Fitting a nanobody to a PTS permease

A leucine on a helix of the target, a PTS permease, lay at the heart of this site, with the nanobody's loops and framework gathered around its greasy side chain. All the structures and effects on binding that follow came from computer prediction, and none from a laboratory test.

Our target was this sequence: MITLLRVDHRLLHGQVAFSWTQYVGADCILIANDSVPEDELRKTTIKLAKPPSVKLVIKNINDAIEAIKSGVTDKYNLFIVVESVNDAWRIACAIGEIKSINLGGIKAKEGSKNISKAINLLPTEIEQLQQLVGKGVEVEIRQVPNDRKQLFTECV

The nanobody began as this one: QVQLVESGGGLVQAGGSLRLSCAASGFLDGIETTAWFRRAPGKEREFVAAISRSGRKTFYTDSVKGRFTISRDHAKNTVSLQMNSLRPEDTAVYYCAALDTGSTTGSHKTYWGQGTRVTVSA

Co-folded model of the target and the binder:
């Protein structure tokens, strides 16, 4: 069962990795990213941040979607982490079970607007998130579980 | 910007030891991981060992486990690779790499040093 889909430009890092994994009761973390599977340094960085006693799986976006659809992940309390809104949108469009997306950290880019402290969104990313909200997906903003939940729709 | 400078390479007989050092300078706030890679003649660059920012977590490729030790000196901003029980197949150019995952406004970037040559003779 998917426990959370989180967008974090740093993927899995520091105490954020530990706190979210514990909060959602995850026993498996899926890092879905099109470049990380071929980038040994980024993979190793993620492995070093992994909480103890939690399975870590790193796949490109299409392979992650196929793994979820096939049911091989159904036995896990699955925590999914992606780097970008576009990657979250790709997964949420393909996987109807995604009902909530957490925006954890999205760095500023040329043309982006600061929506919240750590959340910077391009117009195209705002459109993608609005599309998901229109399909009944909750989009919420928290860096750590103890932060007050803020809805994306309240910031735009 | 981050700059990495390797040192400590050289010629050593099989069974010997070398200690490589990687000195880092520049804006280091975003560096999450520092690692050693190596490129043997005619081969692709391959991962050797990595260490976390805190120095508490390490990871090694299987072929060097038990022989190589990666460590971090925070005061000097250096990462070292102690290489023991060296074999001719450890002959390679060794590169220091650092992953900058950035602050809230930066891009992910990997910085590479120029490399230091290690030759292990039979």
């Amino acid at each position: 069962m998917i426990t959370l889909l989180r967008v974090d430009h740093r993927l899995l890092h520091g105490q954020v990795a530990f706190s979210w994994t514990q909060y959602v009761g995850a026993d498996c973390i899926l890092i879905a990213n099109d470049s990380v599977p071929e980038d040994e340094l980024r993979k190793t960085t993620i492995k070093l941040a992994k909480p103890p006693s939690v399975k870590l799986v790193i796949k490109n976006i299409n392979d992650a979607i196929e793994a979820i659809k096939s049911g091989v992940t159904d036995k896990y309390n699955l925590f999914i982490v992606v780097e970008s809104v576009n990657d979250a949108w790709r997964i949420a469009c393909a996987i109807g079970e995604i009902k909530s997306i957490n925006l954890g950290g999205i760095k500023a880019k040329e043309g982006s607007k600061n929506i919240s402290k750590a959340i910077n969104l391009l117009p195209t990313e705002i459109e993608q998130l609005q599309q998901l909200v229109g399909k009944g997906v909750e989009v919420e903003i928290r860096q750590v579980p103890n932060d007050r939940k803020q809805l994306f729709t309240e910031c735009v | 910007q981050v700059q990495l400078v390797e040192s400590g390479g050289g010629l050593v007989q099989a069974g010997g030891s070398l200690r490589l050092s990687c000195a880092a300078s520049g804006f280091l706030d975003g560096i999450e991981t520092t690692a050693w890679f190596r490129r043997a003649p005619g081969k692709e660059r391959e991962f050797v060992a990595a260490i976390s920012r805190s120095g508490r977590k390490t990871f090694y490729t299987d072929s060097v486990k038990g022989r190589f030790t990666i460590s971090r000196d925070h005061a000097k901003n250096t990462v070292s690779l102690q290489m023991n029980s060296l074999r001719p197949e450890d002959t390679a150019v060794y590169y220091c790499a650092a992953l900058d995952t950035g602050s809230t406004t930066g891009s992910h970037k990997t910085y590479w040093g120029q490399g230091t040559r290690v030759t292990v003779s039979a």

We will number residues sequentially along each chain, without an antibody scheme, which makes that leucine target L41. Every change was in the nanobody, and each mutant was compared with the baseline, meaning the best design up to that point.

We begin in CDR1 with E32N, which replaced a glutamate that formed a salt bridge with target R10. The mutant ranked far lower. The calculation could not place it reliably on the target, so we can only infer that a short, neutral amide was a poor substitute for a longer, charged side chain.

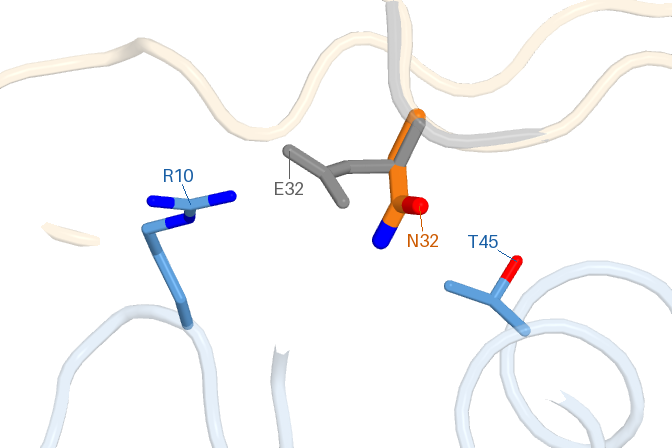
E32N is overlaid on the baseline pose, with the old side chain in gray, the new one in orange, and target R10 and T45 in blue. Dashes in these pictures mark polar contacts in a single prediction; the discussion ignores those that don't recur across predictions.

In CDR2, F59V removed an aromatic ring that rested against target T44 and K47. This was predicted to be tolerated, with no real gain, and the baseline stood. The valine leaned on target L48 instead, apparently trading one nonpolar contact for another.

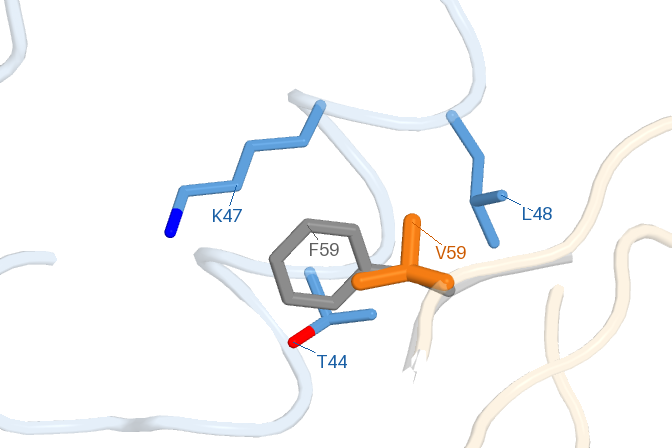
F59V is shown with target T44, K47 and L48.

At the base of CDR3, A97M lengthened an alanine that only grazed target L41. The calculation strongly disfavored it and found no dependable binding arrangement. There may have been too little room for methionine.

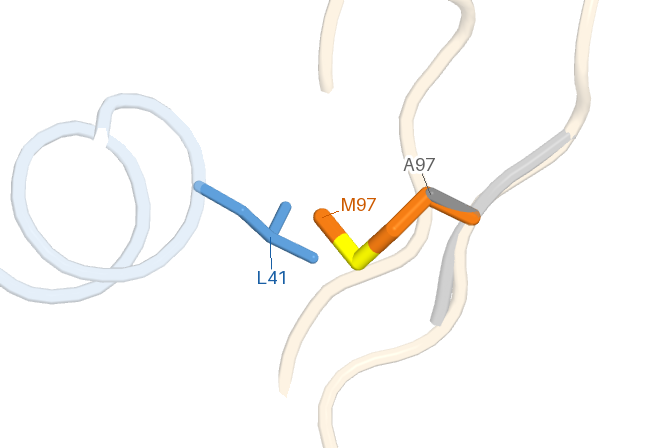
A97M is overlaid on the baseline pose beside target L41.

A98R/T101E/H108E put charges into CDR3. A98 had brushed target L41, and T101 target R10 and K107, while H108 hydrogen-bonded to the backbone of target H9 and lay against target R42. The modelled interaction got much weaker. No trustworthy complex emerged, and the blame could not be assigned to any one change.

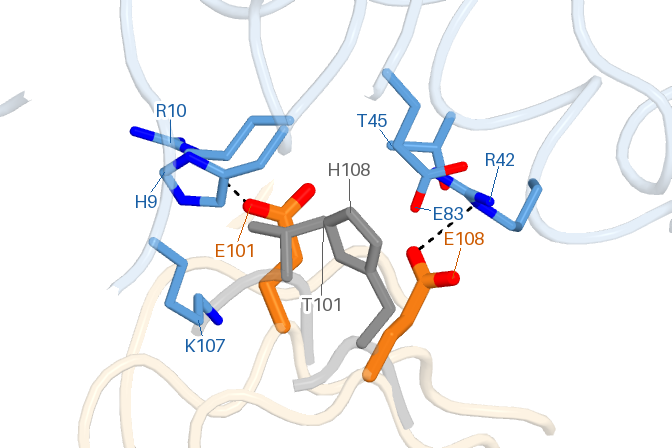
H108E and T101E appear among target H9, R10, R42, E83 and K107.

L99I reshaped a CDR3 leucine nestled among target L41, R42 and T45. It was predicted to be severely damaging, and the nanobody's placement became uncertain. Isoleucine is just as greasy but branches closer to the backbone, so shape probably mattered here.

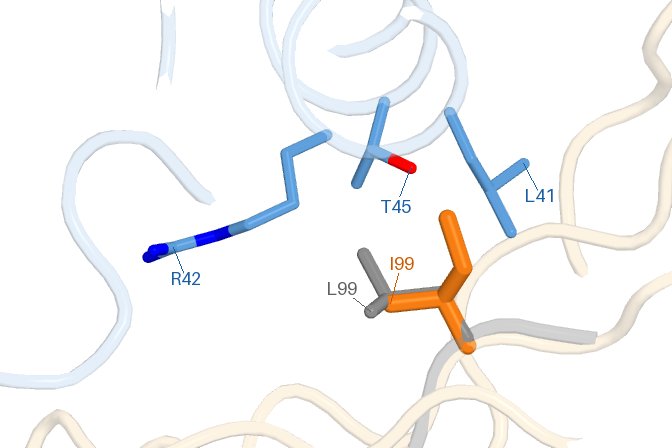
L99I is overlaid on the baseline pose with target L41, R42 and T45.

A98R then appeared alone, replacing the alanine at the edge of target L41. It ranked lower, with no convincing fit to inspect. A long, charged side chain plausibly suited this nonpolar neighborhood badly, and may have contributed to the triple mutant's result.

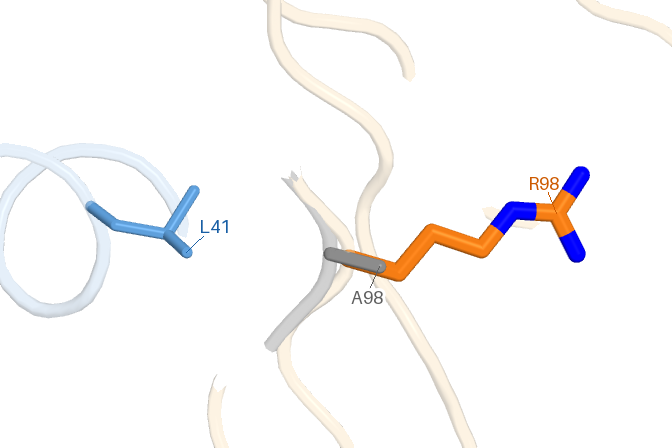
A98R is shown near target L41.

Back in CDR1, E32T put threonine in place of the glutamate paired with target R10. The modelled interaction weakened, and the new contacts were unresolved. Like asparagine, threonine perhaps lacked the reach or charge for this position.

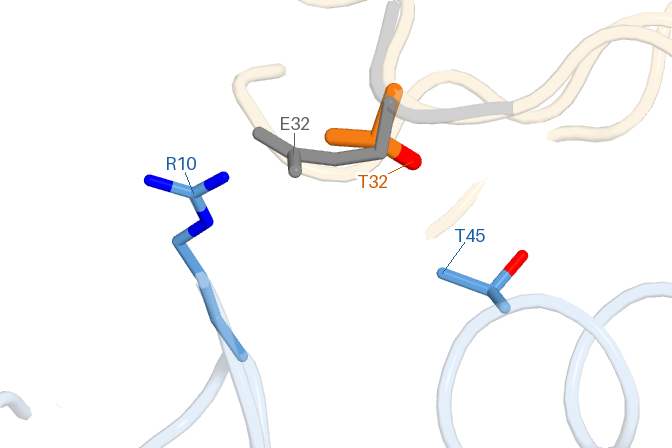
E32T appears with target R10 and T45.

Next door, T33H altered a threonine that sat against target L41 and T45 and hydrogen-bonded to the latter. The calculation disfavored it and settled on no clear complex. A histidine ring may have been too bulky so close to the helix.

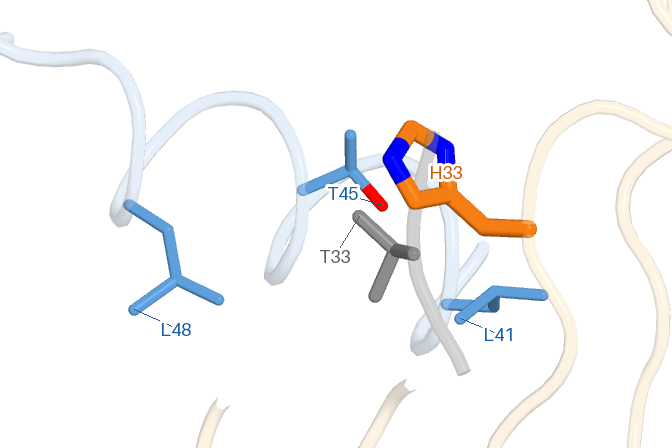
T33H is shown with target L41, T45 and L48.

T105W placed tryptophan in CDR3, where threonine had lightly touched target K107 and A108. This mutant ranked far lower and could not be positioned with confidence. Those faint contacts did not explain so large a drop, though the big ring might have disturbed the loop.

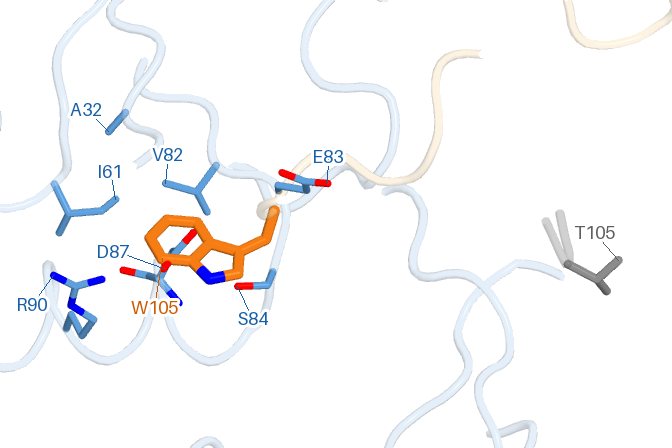
T105W is overlaid on the baseline pose, with target residues including V82, E83, S84 and D87.

E32R reversed the charge on the nanobody's side of the salt bridge to target R10. The ranking stayed about level, and the baseline kept its glutamate. The arginine sat near the like charge of R10 but lay against target T45, while nanobody H108 lost its bond to the target H9 backbone. So the salt bridge seemed dispensable, perhaps because a long side chain could compensate through packing where asparagine and threonine could not.

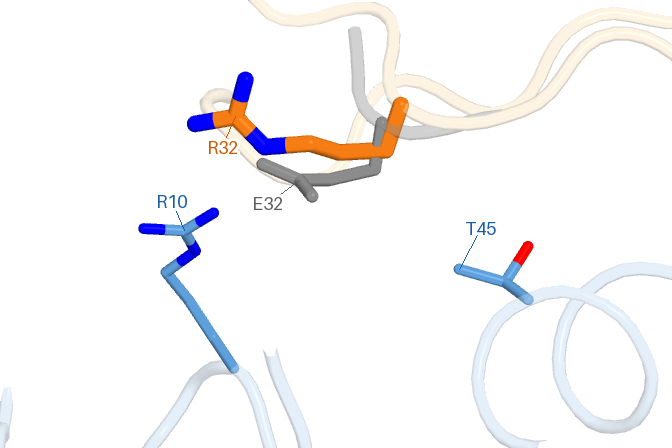
E32R appears beside target R10 and T45.

E32D/T33E/S107D shortened the partner of target R10, replaced the threonine bonded to target T45, and put an acid where a CDR3 serine skimmed target K107. Together they were predicted to be highly damaging, leaving no reliable contacts to read. Lost reach at 32 or a charge beside target L41 could have contributed, but neither was tested alone.

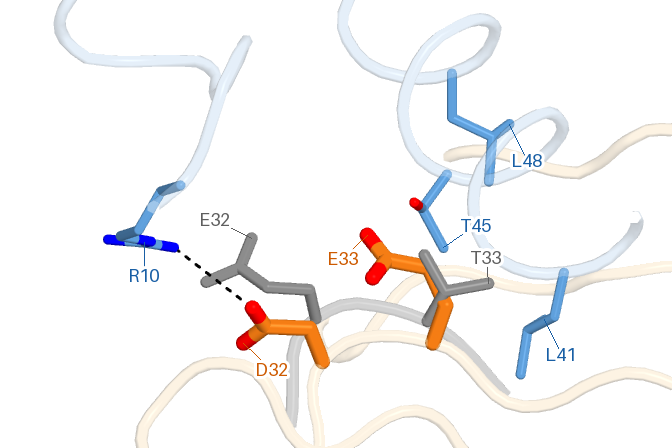
T33E and E32D are shown with target R10, L41, T45 and L48.

F59V/T105I/T110L brought in aliphatic side chains where F59 met target T44 and K47, T105 grazed target K107 and A108, and T110 rested on target L41. The modelled interaction was essentially unchanged, and the set was not kept. V59 contacted target T44 and L48, I105 brushed target A108, and L110 stayed on target L41. Any gains may have been offset as nanobody T33 and F47 drew away from target L41 and E40, respectively.

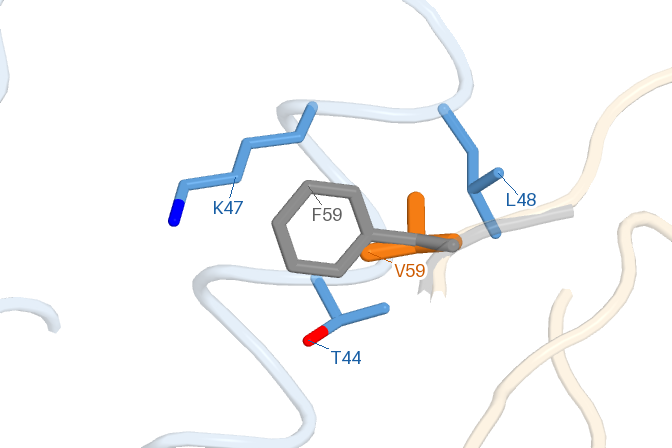
F59V from this combination appears with target T44, K47 and L48.

In CDR2, S52F enlarged a serine that scarcely reached target L48. The calculation favored it, and it became the baseline. The ring itself still only grazed L48, but the nanobody shifted. Its framework R45 gained a salt bridge to target E40, F59 settled on target L48, and T110 hydrogen-bonded to target D39. Meanwhile, T33 loosened from target L41 and lost its bond to target T45, and F47 left target E40. The benefit therefore looked indirect, arising from the new seating.

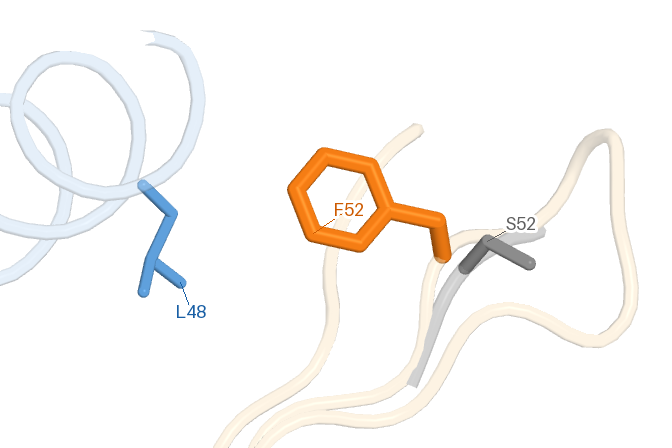
S52F is shown by target L48, with the earlier nanobody overlaid on the new pose.

On that background came F59L/G106P/H108G. F59 had rested on target L48, G106 had skimmed target K109, and H108 had hydrogen-bonded to target R42, E83 and the H9 backbone. The mutant ranked far lower. P106 met target E83, but L59 and G108 made only faint contact. The nanobody moved again, regaining some earlier contacts while losing the new links to target E40 and D39. Those losses and the missing bonds at 108 probably outweighed the gains, though no single change was isolated.

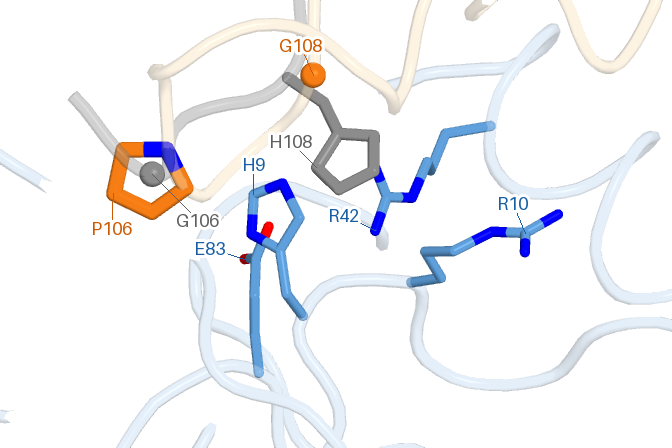
H108G and G106P appear with target H9, R10, R42 and E83.

T33S trimmed a methyl group from a threonine now only lightly touching target L41 and T45. The modelled interaction got weaker. Serine made the same marginal contacts, so they offered no explanation.

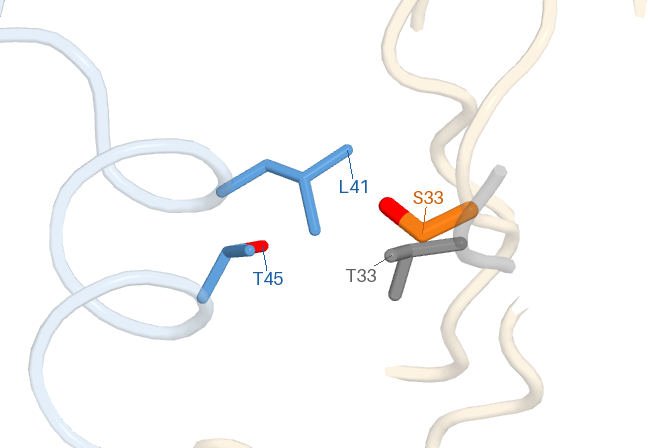
T33S is shown beside target L41 and T45.

R56D/T104R/H108S spanned CDR2 and CDR3. R56 had no consistent partner, T104 brushed target A108, and H108 held its bonds to target H9, R42 and E83. The combination was predicted to be advantageous, and all of it entered the baseline. D56 also lacked a steady partner, and R104 grazed target K109. S108 gave up target H9 but kept R42 and E83, adding a bond from its own backbone to E83. A small hydroxyl side chain may have let the loop approach more closely, although this mutant alone could not assign the credit.

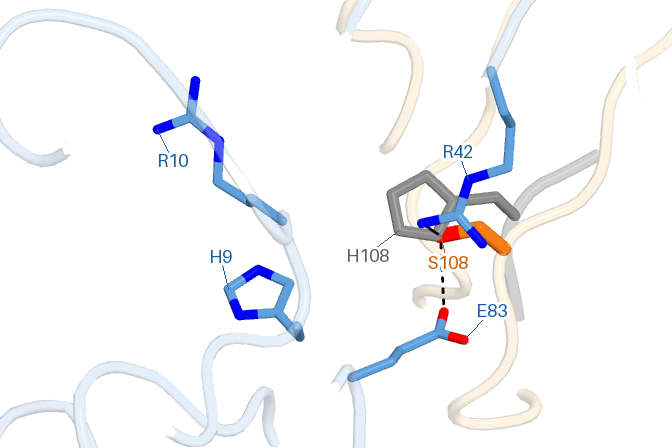
H108S appears among target H9, R10, R42 and E83.

T33N exchanged the threonine loosely touching target L41 and T45 for an amide. It ranked higher and was carried forward. Asparagine hydrogen-bonded to target T45, framework F37 gained contact with target T44, and the backbones of nanobody T101 and S103 bonded to target K107, although S108 let go of target R42. Asparagine plausibly spanned a gap that threonine and serine could not in this pose, without the bulk of histidine.

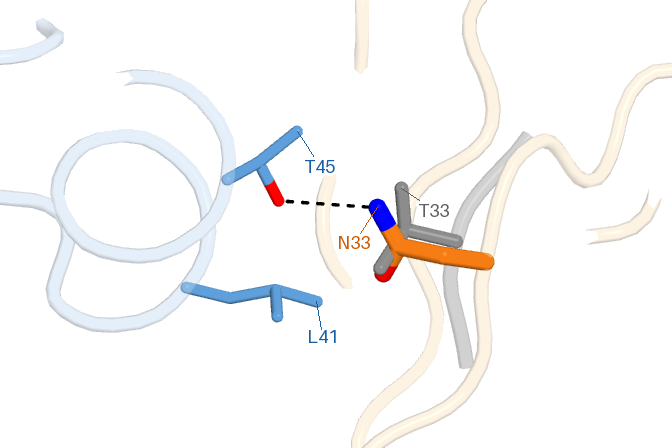
T33N is shown with target L41 and T45.

S108H restored histidine where serine was bonded to target E83 through both side chain and backbone. The calculation disfavored the reversal, so serine stayed. Histidine lay against target R10 and R42 and hydrogen-bonded to R42, but the bonds to target E83 and K107 disappeared, as did the contact between nanobody F37 and target T44. This single change supported a role for serine itself, probably in letting CDR3 settle against the target's loops.

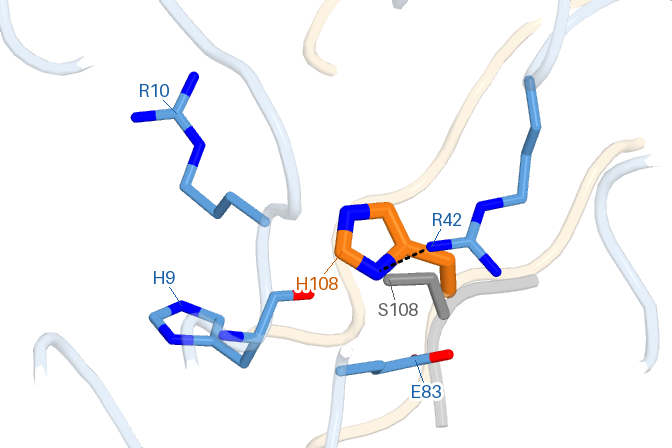
S108H appears with target H9, R10, R42 and E83.

The best design overall thus carried T33N/S52F/R56D/T104R/H108S. It ranked far higher than the starting nanobody, and its interface was predicted with confidence.

Its sequence was: QVQLVESGGGLVQAGGSLRLSCAASGFLDGIENTAWFRRAPGKEREFVAAIFRSGDKTFYTDSVKGRFTISRDHAKNTVSLQMNSLRPEDTAVYYCAALDTGSRTGSSKTYWGQGTRVTVSA

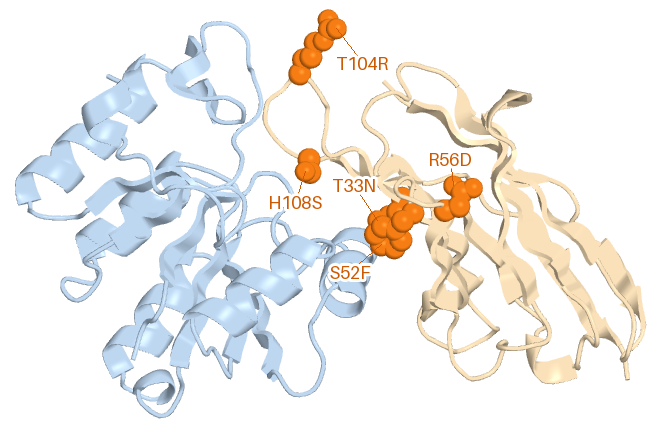
The whole final complex is shown with the target in pale blue, the nanobody in pale orange, and the side chains that differ from the start as orange spheres.

So what did this target want from a binder? Along its helical surface, the predictions favored well-fitted nonpolar side chains: leucine at nanobody position 99 against target L41, R42 and T45, and the nanobody's aromatic F37, F47, F52, F59 and W112 along the stretch from target E40 to L48. Valine at 59 was also tolerated in the starting design.

Around that core, they favored polar groups of suitable reach: asparagine at 33 for target T45, serine at 108 for target E83, and a long, charged residue at 32 near target R10. In the final model, nanobody R45 also paired with target E40, T110 with target D39, and the CDR3 backbone with target K107.

The predictions argued against short, neutral residues at 32, histidine or serine at 33, methionine at 97, arginine at 98, isoleucine at 99 and tryptophan at 105. A faint contact was no promise of spare room, since added bulk was favored at 52 but disfavored at 97 and 98, at the base of CDR3.